# Side-chain swaps in a minibinder against a DUF4258 protein

The starting design was an 87-residue helical minibinder aimed at a DUF4258 domain-containing protein from the unclassified Parcubacteria group.

Target sequence: MLRIVFSSHALYQMRERNIPRRLVIATLNYPDRTAAQSNQRVRAVKLFKRNKKKYLIVTIYEERANVQKVITVFITSKIKKFLNSL

Starting binder: MTPEERERLFREFEREFKRMIKEIAGLPPGERREAARELVRFFLEMRRTVPKTPDEQEDVAYALLELGEKNPEAANIFYDELDIAEQ

The two are predicted to dock like this:
């Protein structure tokens, strides 16, 4: 069974930027783009709409066995920068 | 603190933060851990000292993503040390 856990920093970012846990989980499960950050870590990016505006949620997570640990998360409106850089 | 003083302080922190990121991105493996600890201490001081606007938070996040692209292992160490420091 796959488990998702969050680092203290990821939780801080989610609280400070009002990023719902369900959107972070959706980004992990159904990303629009992924790229290896390192051998251990993956950057996953997903486009969302909020209040008629488009935003990306960007996560970095690591995966071991049946656990995904979210290392950091942020939200951005600079969609072209992140999608073109993949 | 006035809005102008807050913004000026943030830009000073941001400039130094980006300088430190550029330095760590070029470091050999044996020097990365201590530099990452310094970067974590600086990051937490910036966060504690200066409330950031959403755009300013994005600027900081971009700087950290750039570190991850240029030196992934240094970025890994940074986030590991950050997680430890926040416990």
């Amino acid at each position: 069974m796959l488990r998702i856990v969050f680092s203290s920093h990821a939780l801080y970012q989610m609280r400070e930027r009002n990023i719902p846990r369900r959107l972070v989980i959706a980004t992990l499960n159904y990303p629009d783009r992924t790229a290896a950050q390192s051998n251990q870590r993956v950057r996953a990016v997903k486009l969302f709409k909020r209040n008629k505006k488009k935003y990306l949620i960007v996560t970095i997570y690591e995966e071991r066995a049946n656990v995904q640990k979210v290392i950091t998360v942020f939200i951005t409106s600079k969609i072209k920068k992140f999608l073109n850089s993949l | 603190m006035t809005p102008e003083e807050r913004e000026r302080l943030f830009r000073e922190f941001e400039r130094e933060f980006k300088r430190m990121i550029k330095e760590i991105a070029g470091l050999p493996p044996g020097e990365r851990r201590e530099a990452a600890r310094e970067l974590v201490r600086f990051f937490l001081e910036m966060r504690r000292t200066v409330p950031k606007t959403p755009d300013e938070q994005e600027d900081v996040a971009y700087a950290l993503l750039e570190l991850g692209e240029k030196n992934p292992e240094a970025a890994n160490i940074f986030y590991d040390e950050l997680d430890i420091a926040e416990q």

Binder helix 3 lay across the target's R17, R43, F74 and the stretch from T76 to F82. Helix 4 reached the target's H9 and the strand residues R41, K69, I71 and T72, while helix 2 met H9 and Y12. All structures and binding effects described here were computed, not measured.

## Y79->F

Binder Y79, in helix 4, rested against the target's I71 and T72. Carrying Y79->F, the design was predicted to bind more weakly than the starting one. It could not be placed reliably on the target. Only a hydroxyl had been removed, and that group had shown no hydrogen bond to the target, so the contacts left the result unexplained.

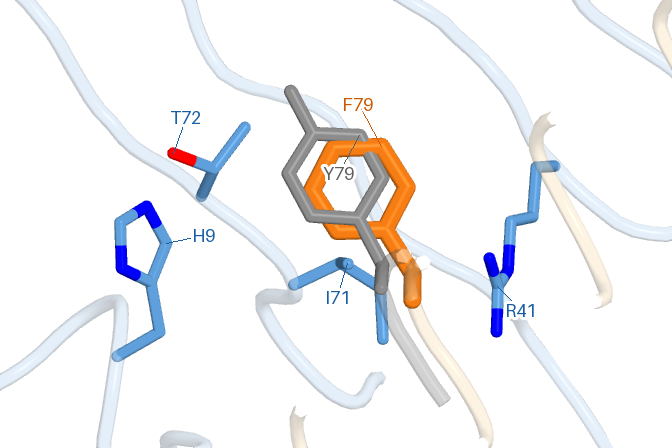
Y79->F near target H9, R41, I71 and T72, with the old side chain gray, the new one orange and target residues blue. Only one of the repeated predictions is pictured each time, with dashes for its possible hydrogen bonds; the description keeps to bonds found in a majority of the models.

## E69->I

Binder E69, in helix 3, formed a salt bridge with the target's R43. The predicted consequence of E69->I was greatly strengthened binding, and this design became the current lead. Isoleucine settled against target S85, while binder Y62 gained a hydrogen bond to that serine and binder P72 reached target Q37. Exposed salt bridges often contribute little because water competes for both charges, so a nonpolar contact may have been worth more here.

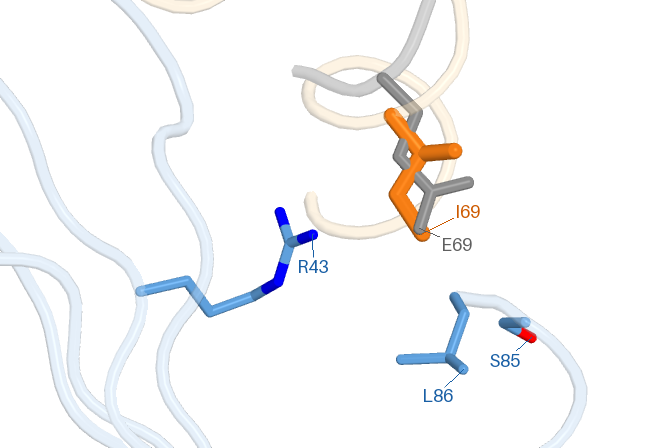
E69->I beside target R43, S85 and L86.

## Y62->D

Binder Y62, in helix 3, touched the target's K81, F82 and S85 and hydrogen-bonded to the serine. Carrying Y62->D, the binder formed a stronger modelled interaction than the current lead and replaced it, keeping I69. Aspartate still touched target F82, but now hydrogen-bonded to T76 and paired with K78. Binder E58 gave up its salt bridges to target R17 and K78 and bonded to S77, while binder K52 paired with target E16. A short acid apparently suited the space between the threonine and the lysine.

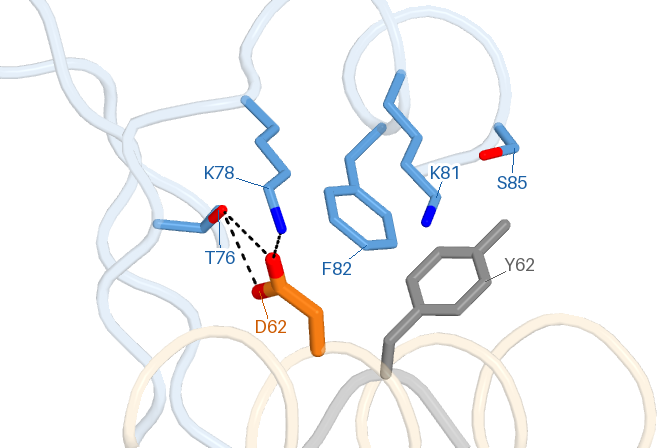
Y62->D among target T76, K78, K81, F82 and S85.

## E58->W

Binder E58, in helix 3, hydrogen-bonded to the target's T76 and to both the side chain and backbone of S77. For E58->W, the prediction was a large setback. Tryptophan lay against target I75, T76 and S77 but reproduced none of those bonds, and binder K52 and Q57 lost touch with target E16. Added surface contact seemed a poor substitute for hydrogen-bond acceptors.

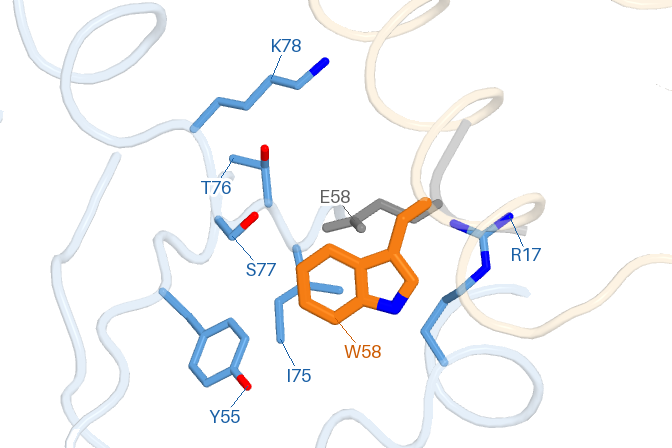
E58->W near target R17, I75, T76 and S77.

## Q57->H

Binder Q57, in helix 3, leaned on the target's E16 and R17. With Q57->H, the design was probably a weaker binder than the current lead, according to the prediction. Histidine touched the same two residues, but the salt bridges from binder K52 to target E16 and binder D59 to target K78 disappeared. A rigid ring may have fitted less easily than a flexible amide.

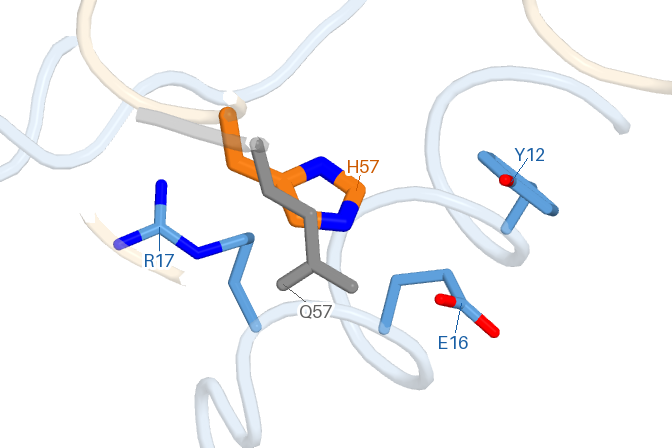
Q57->H beside target Y12, E16 and R17.

## E58->Y

This swap replaced the binder glutamate that bonded to the target's T76 and S77 with tyrosine. The computed consequence was much weaker binding. The ring contacted target R17, I75 and T76, but its hydroxyl restored none of the hydrogen bonds. As with tryptophan, the likely cost was the missing carboxylate.

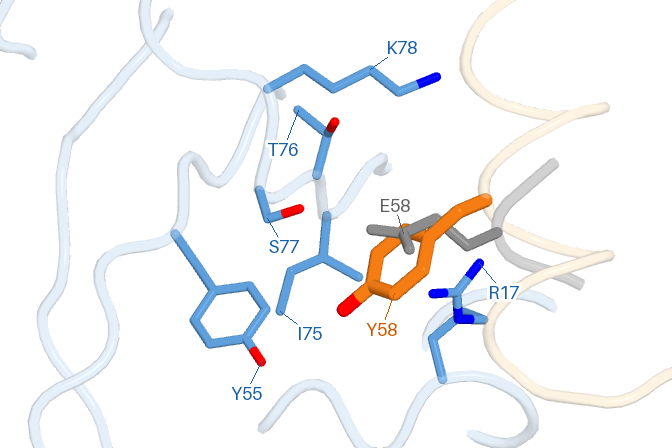
E58->Y near target R17, I75, T76 and S77.

## E58->L

Leucine, closer to glutamate in size, next took the place of binder E58 and its bonds to the target's T76 and S77. The modelled interaction was far weaker than that of the current lead. Leucine touched only target R17. Since a smaller nonpolar residue fared badly too, lost polar bonding explained this position better than crowding alone.

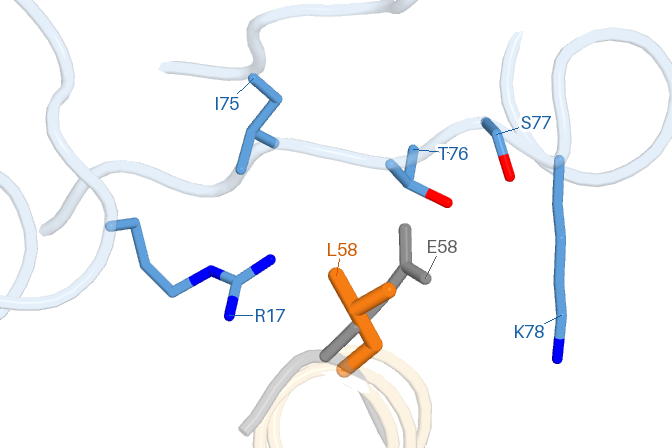
E58->L near target R17, T76 and S77.

## A75->F

Binder A75, in helix 4, only grazed the target's Q37. In the predictions, A75->F amounted to a neutral change and was not kept. Phenylalanine reached target Q37, I60 and F74, but binder G68 lost its backbone hydrogen bond to target R43, and binder E86 left target S8. There was evidently room for a ring, though gains and losses may have cancelled.

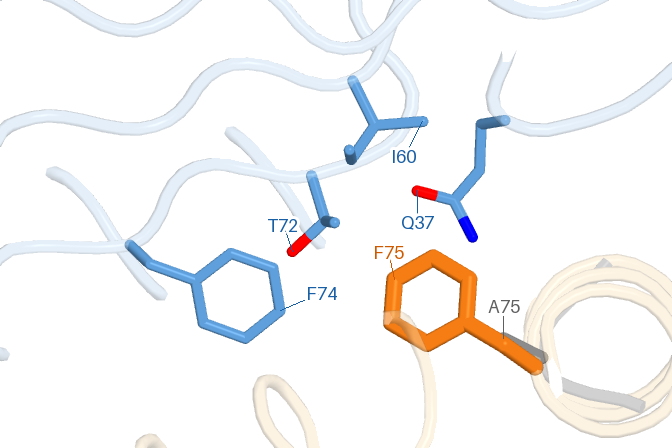
A75->F among target Q37, I60, T72 and F74.

## D62->P

Binder D62 hydrogen-bonded to the target's T76, paired with K78 and touched F82. Carrying D62->P, the design was expected to be a much weaker binder than the current lead. No dependable bound arrangement emerged. Proline removed the carboxylate and, lacking a backbone NH, may also have distorted helix 3; the two effects could not be separated.

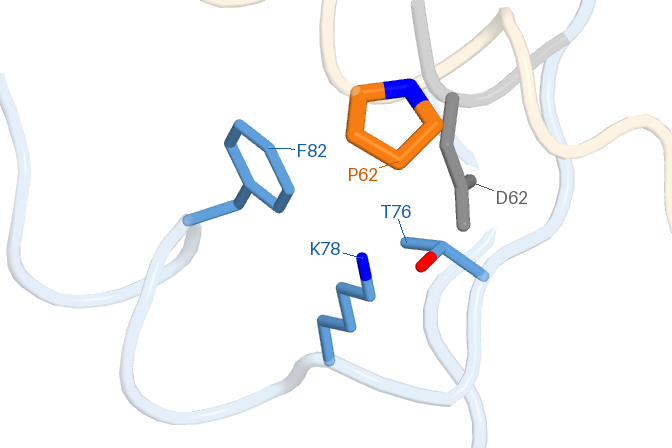
D62->P near target T76, K78 and F82.

## Q57->Y

Tyrosine replaced binder Q57 where it met the target's E16 and R17. The predicted consequence was sharply weakened binding. Tyrosine kept the contact with target R17 and hydrogen-bonded to E16, yet binder K52 lost its salt bridge to E16 and binder F43 parted from target H9. The new bond apparently did not repay the cost of accommodating a ring.

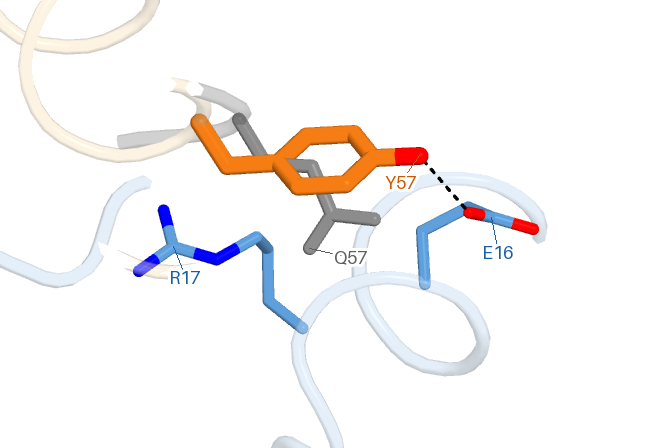
Q57->Y beside target E16 and R17.

## Y79->S

In the current lead, binder Y79 touched the target's H9, I71 and T72. Carrying Y79->S, the binder formed a modelled interaction that roughly matched the lead's, and tyrosine stayed. Serine merely brushed target R41, I71 and T72, so the ring appeared dispensable. Both tolerated residues bore a hydroxyl, unlike phenylalanine, but that swap had been made in the starting design, and the contacts established no hydroxyl requirement.

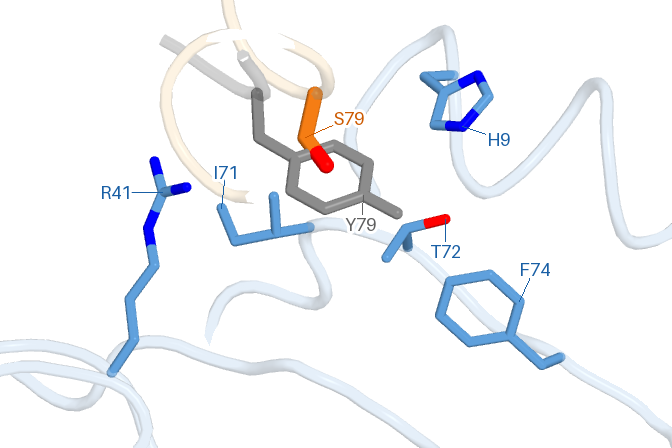
Y79->S near target H9, R41, I71 and T72.

## D59->L

Binder D59, in helix 3, formed a salt bridge with the target's K78. The computed verdict on D59->L was a neutral change, and the current lead stood. Leucine hardly reached the lysine, and no other contact changed. This salt bridge probably mattered little, perhaps because binder D62 already paired with the same charge.

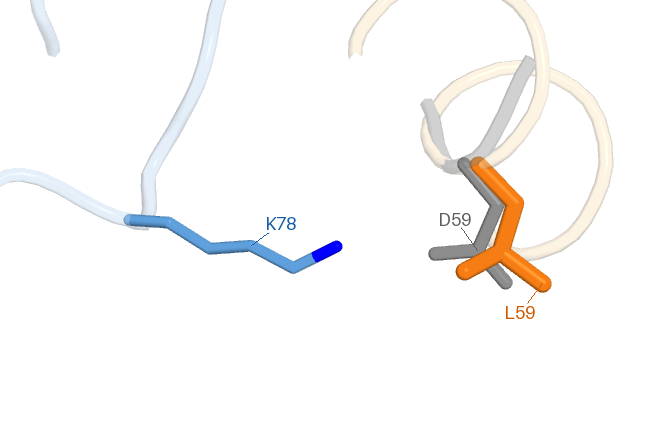
D59->L beside target K78.

## R47->E

Binder R47, in helix 2, lay along the target's Y12. With R47->E, the design was predicted to be a far weaker binder than the current lead. Glutamate made only glancing contact with target Y12 and Q13, and binder K52 and Q57 let go of target E16. Arginine's long, positively charged side chain likely suited the aromatic ring, whereas an acid may have been unwelcome on a helix that also carried E16.

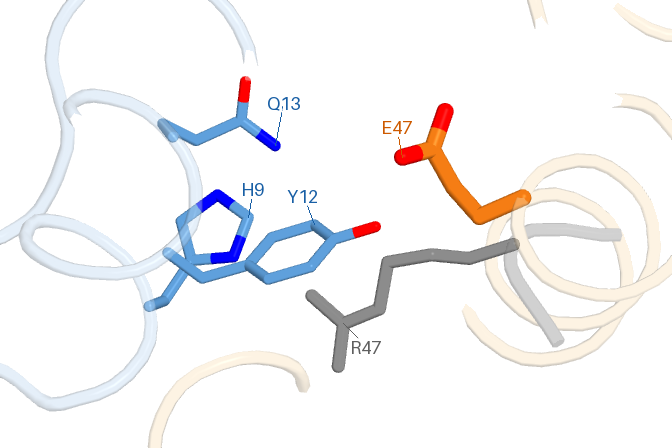
R47->E near target H9, Y12 and Q13.

## Q57->F

Phenylalanine was substituted for binder Q57, the neighbour of the target's E16 and R17. The expected consequence was greatly weakened binding. The ring spread across target Y12, Q13, E16 and R17, but once more binder K52 lost its salt bridge to E16. That loss accompanied all three rings tried here, although it also occurred with the neutral Y79->S and so was unlikely to be the whole cause. This polar patch seemed to prefer a slim, flexible partner.

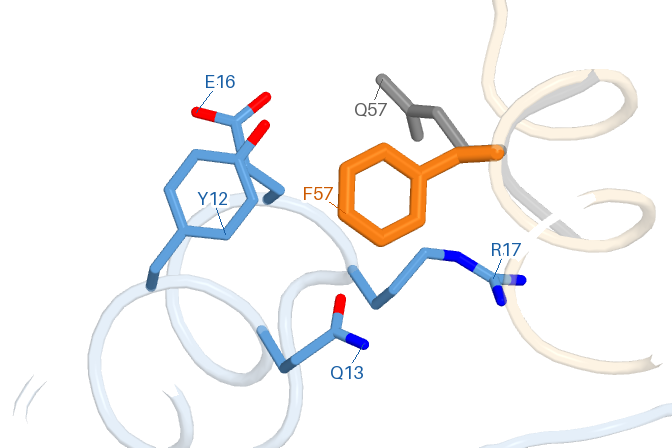
Q57->F against target Y12, Q13, E16 and R17.

## L65->R

Binder L65, in helix 3, nestled among the target's V58, F74 and F82. Carrying L65->R, the binder was computed to interact far more weakly than the current lead. Its position on the target was too uncertain to give new contacts. Burying a long, charged side chain in this hydrophobic patch was the likely penalty.

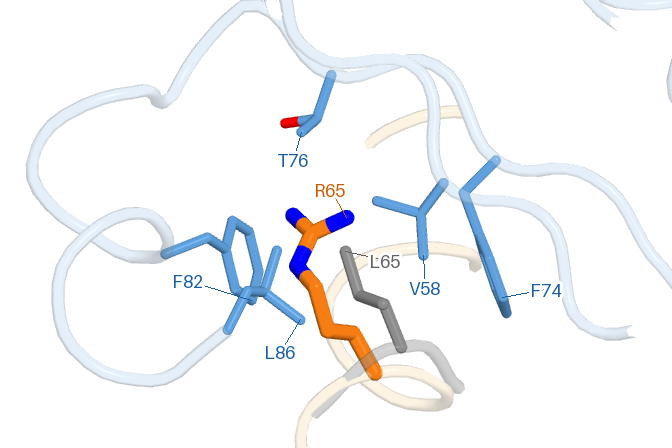
L65->R, laid onto the earlier design's pose, among target V58, F74 and F82.

## D62->E

This swap added one methylene to binder D62, which engaged the target's T76, K78 and F82. The prediction for D62->E was a large setback. Glutamate retained the salt bridge to target K78 and the contact with F82, but not the hydrogen bond to T76. Charge alone was apparently insufficient: aspartate's shorter reach seemed to let it satisfy both polar partners.

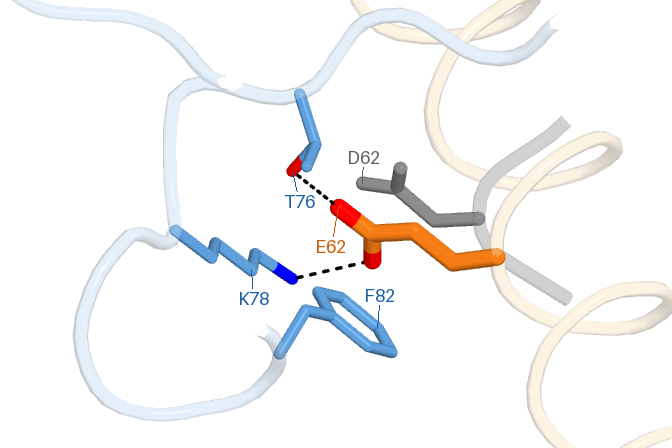
D62->E near target T76, K78 and F82.

## What the target wanted from a binder

The best design carried E69->I + Y62->D. It was predicted to bind far better than the starting design, with a confidently modelled interface.

Final binder: MTPEERERLFREFEREFKRMIKEIAGLPPGERREAARELVRFFLEMRRTVPKTPDEQEDVADALLELGIKNPEAANIFYDELDIAEQ

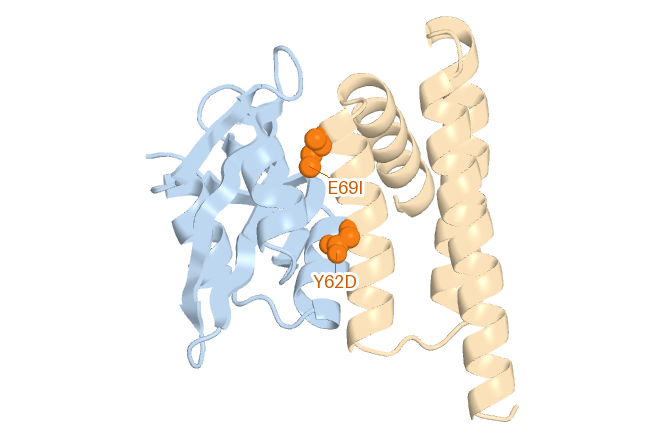
The final complex, with the target pale blue, the binder pale orange and the side chains that differ from the start as orange spheres.

The predictions favored a helix 3 that combined nonpolar contact with precisely placed acids. Binder L65 covered the target's V58, F74 and F82, and I69 extended that cover over F82, S85 and L86. Beside them, binder E58 bonded to target T76 and S77, and D62 bridged T76 and K78. Along the target helix bearing Y12, E16 and R17, the predictions preferred the binder's R47 and flexible Q57.

Binder positions 59, 75 and 79 each tolerated a very different side chain without predicted gain. Helix 4's salt bridges, from binder D80 to target R41 and binder D83 to target K69, persisted but were never tested.

The changes to avoid in the binder, as predicted, were rings at 57, aromatic or nonpolar residues at 58, proline or a longer acid at 62, arginine at 65, an acid at 47 and possibly phenylalanine at 79. Touching more of the target was not enough by itself; the predictions favored side chains whose length and polarity matched the surface they faced.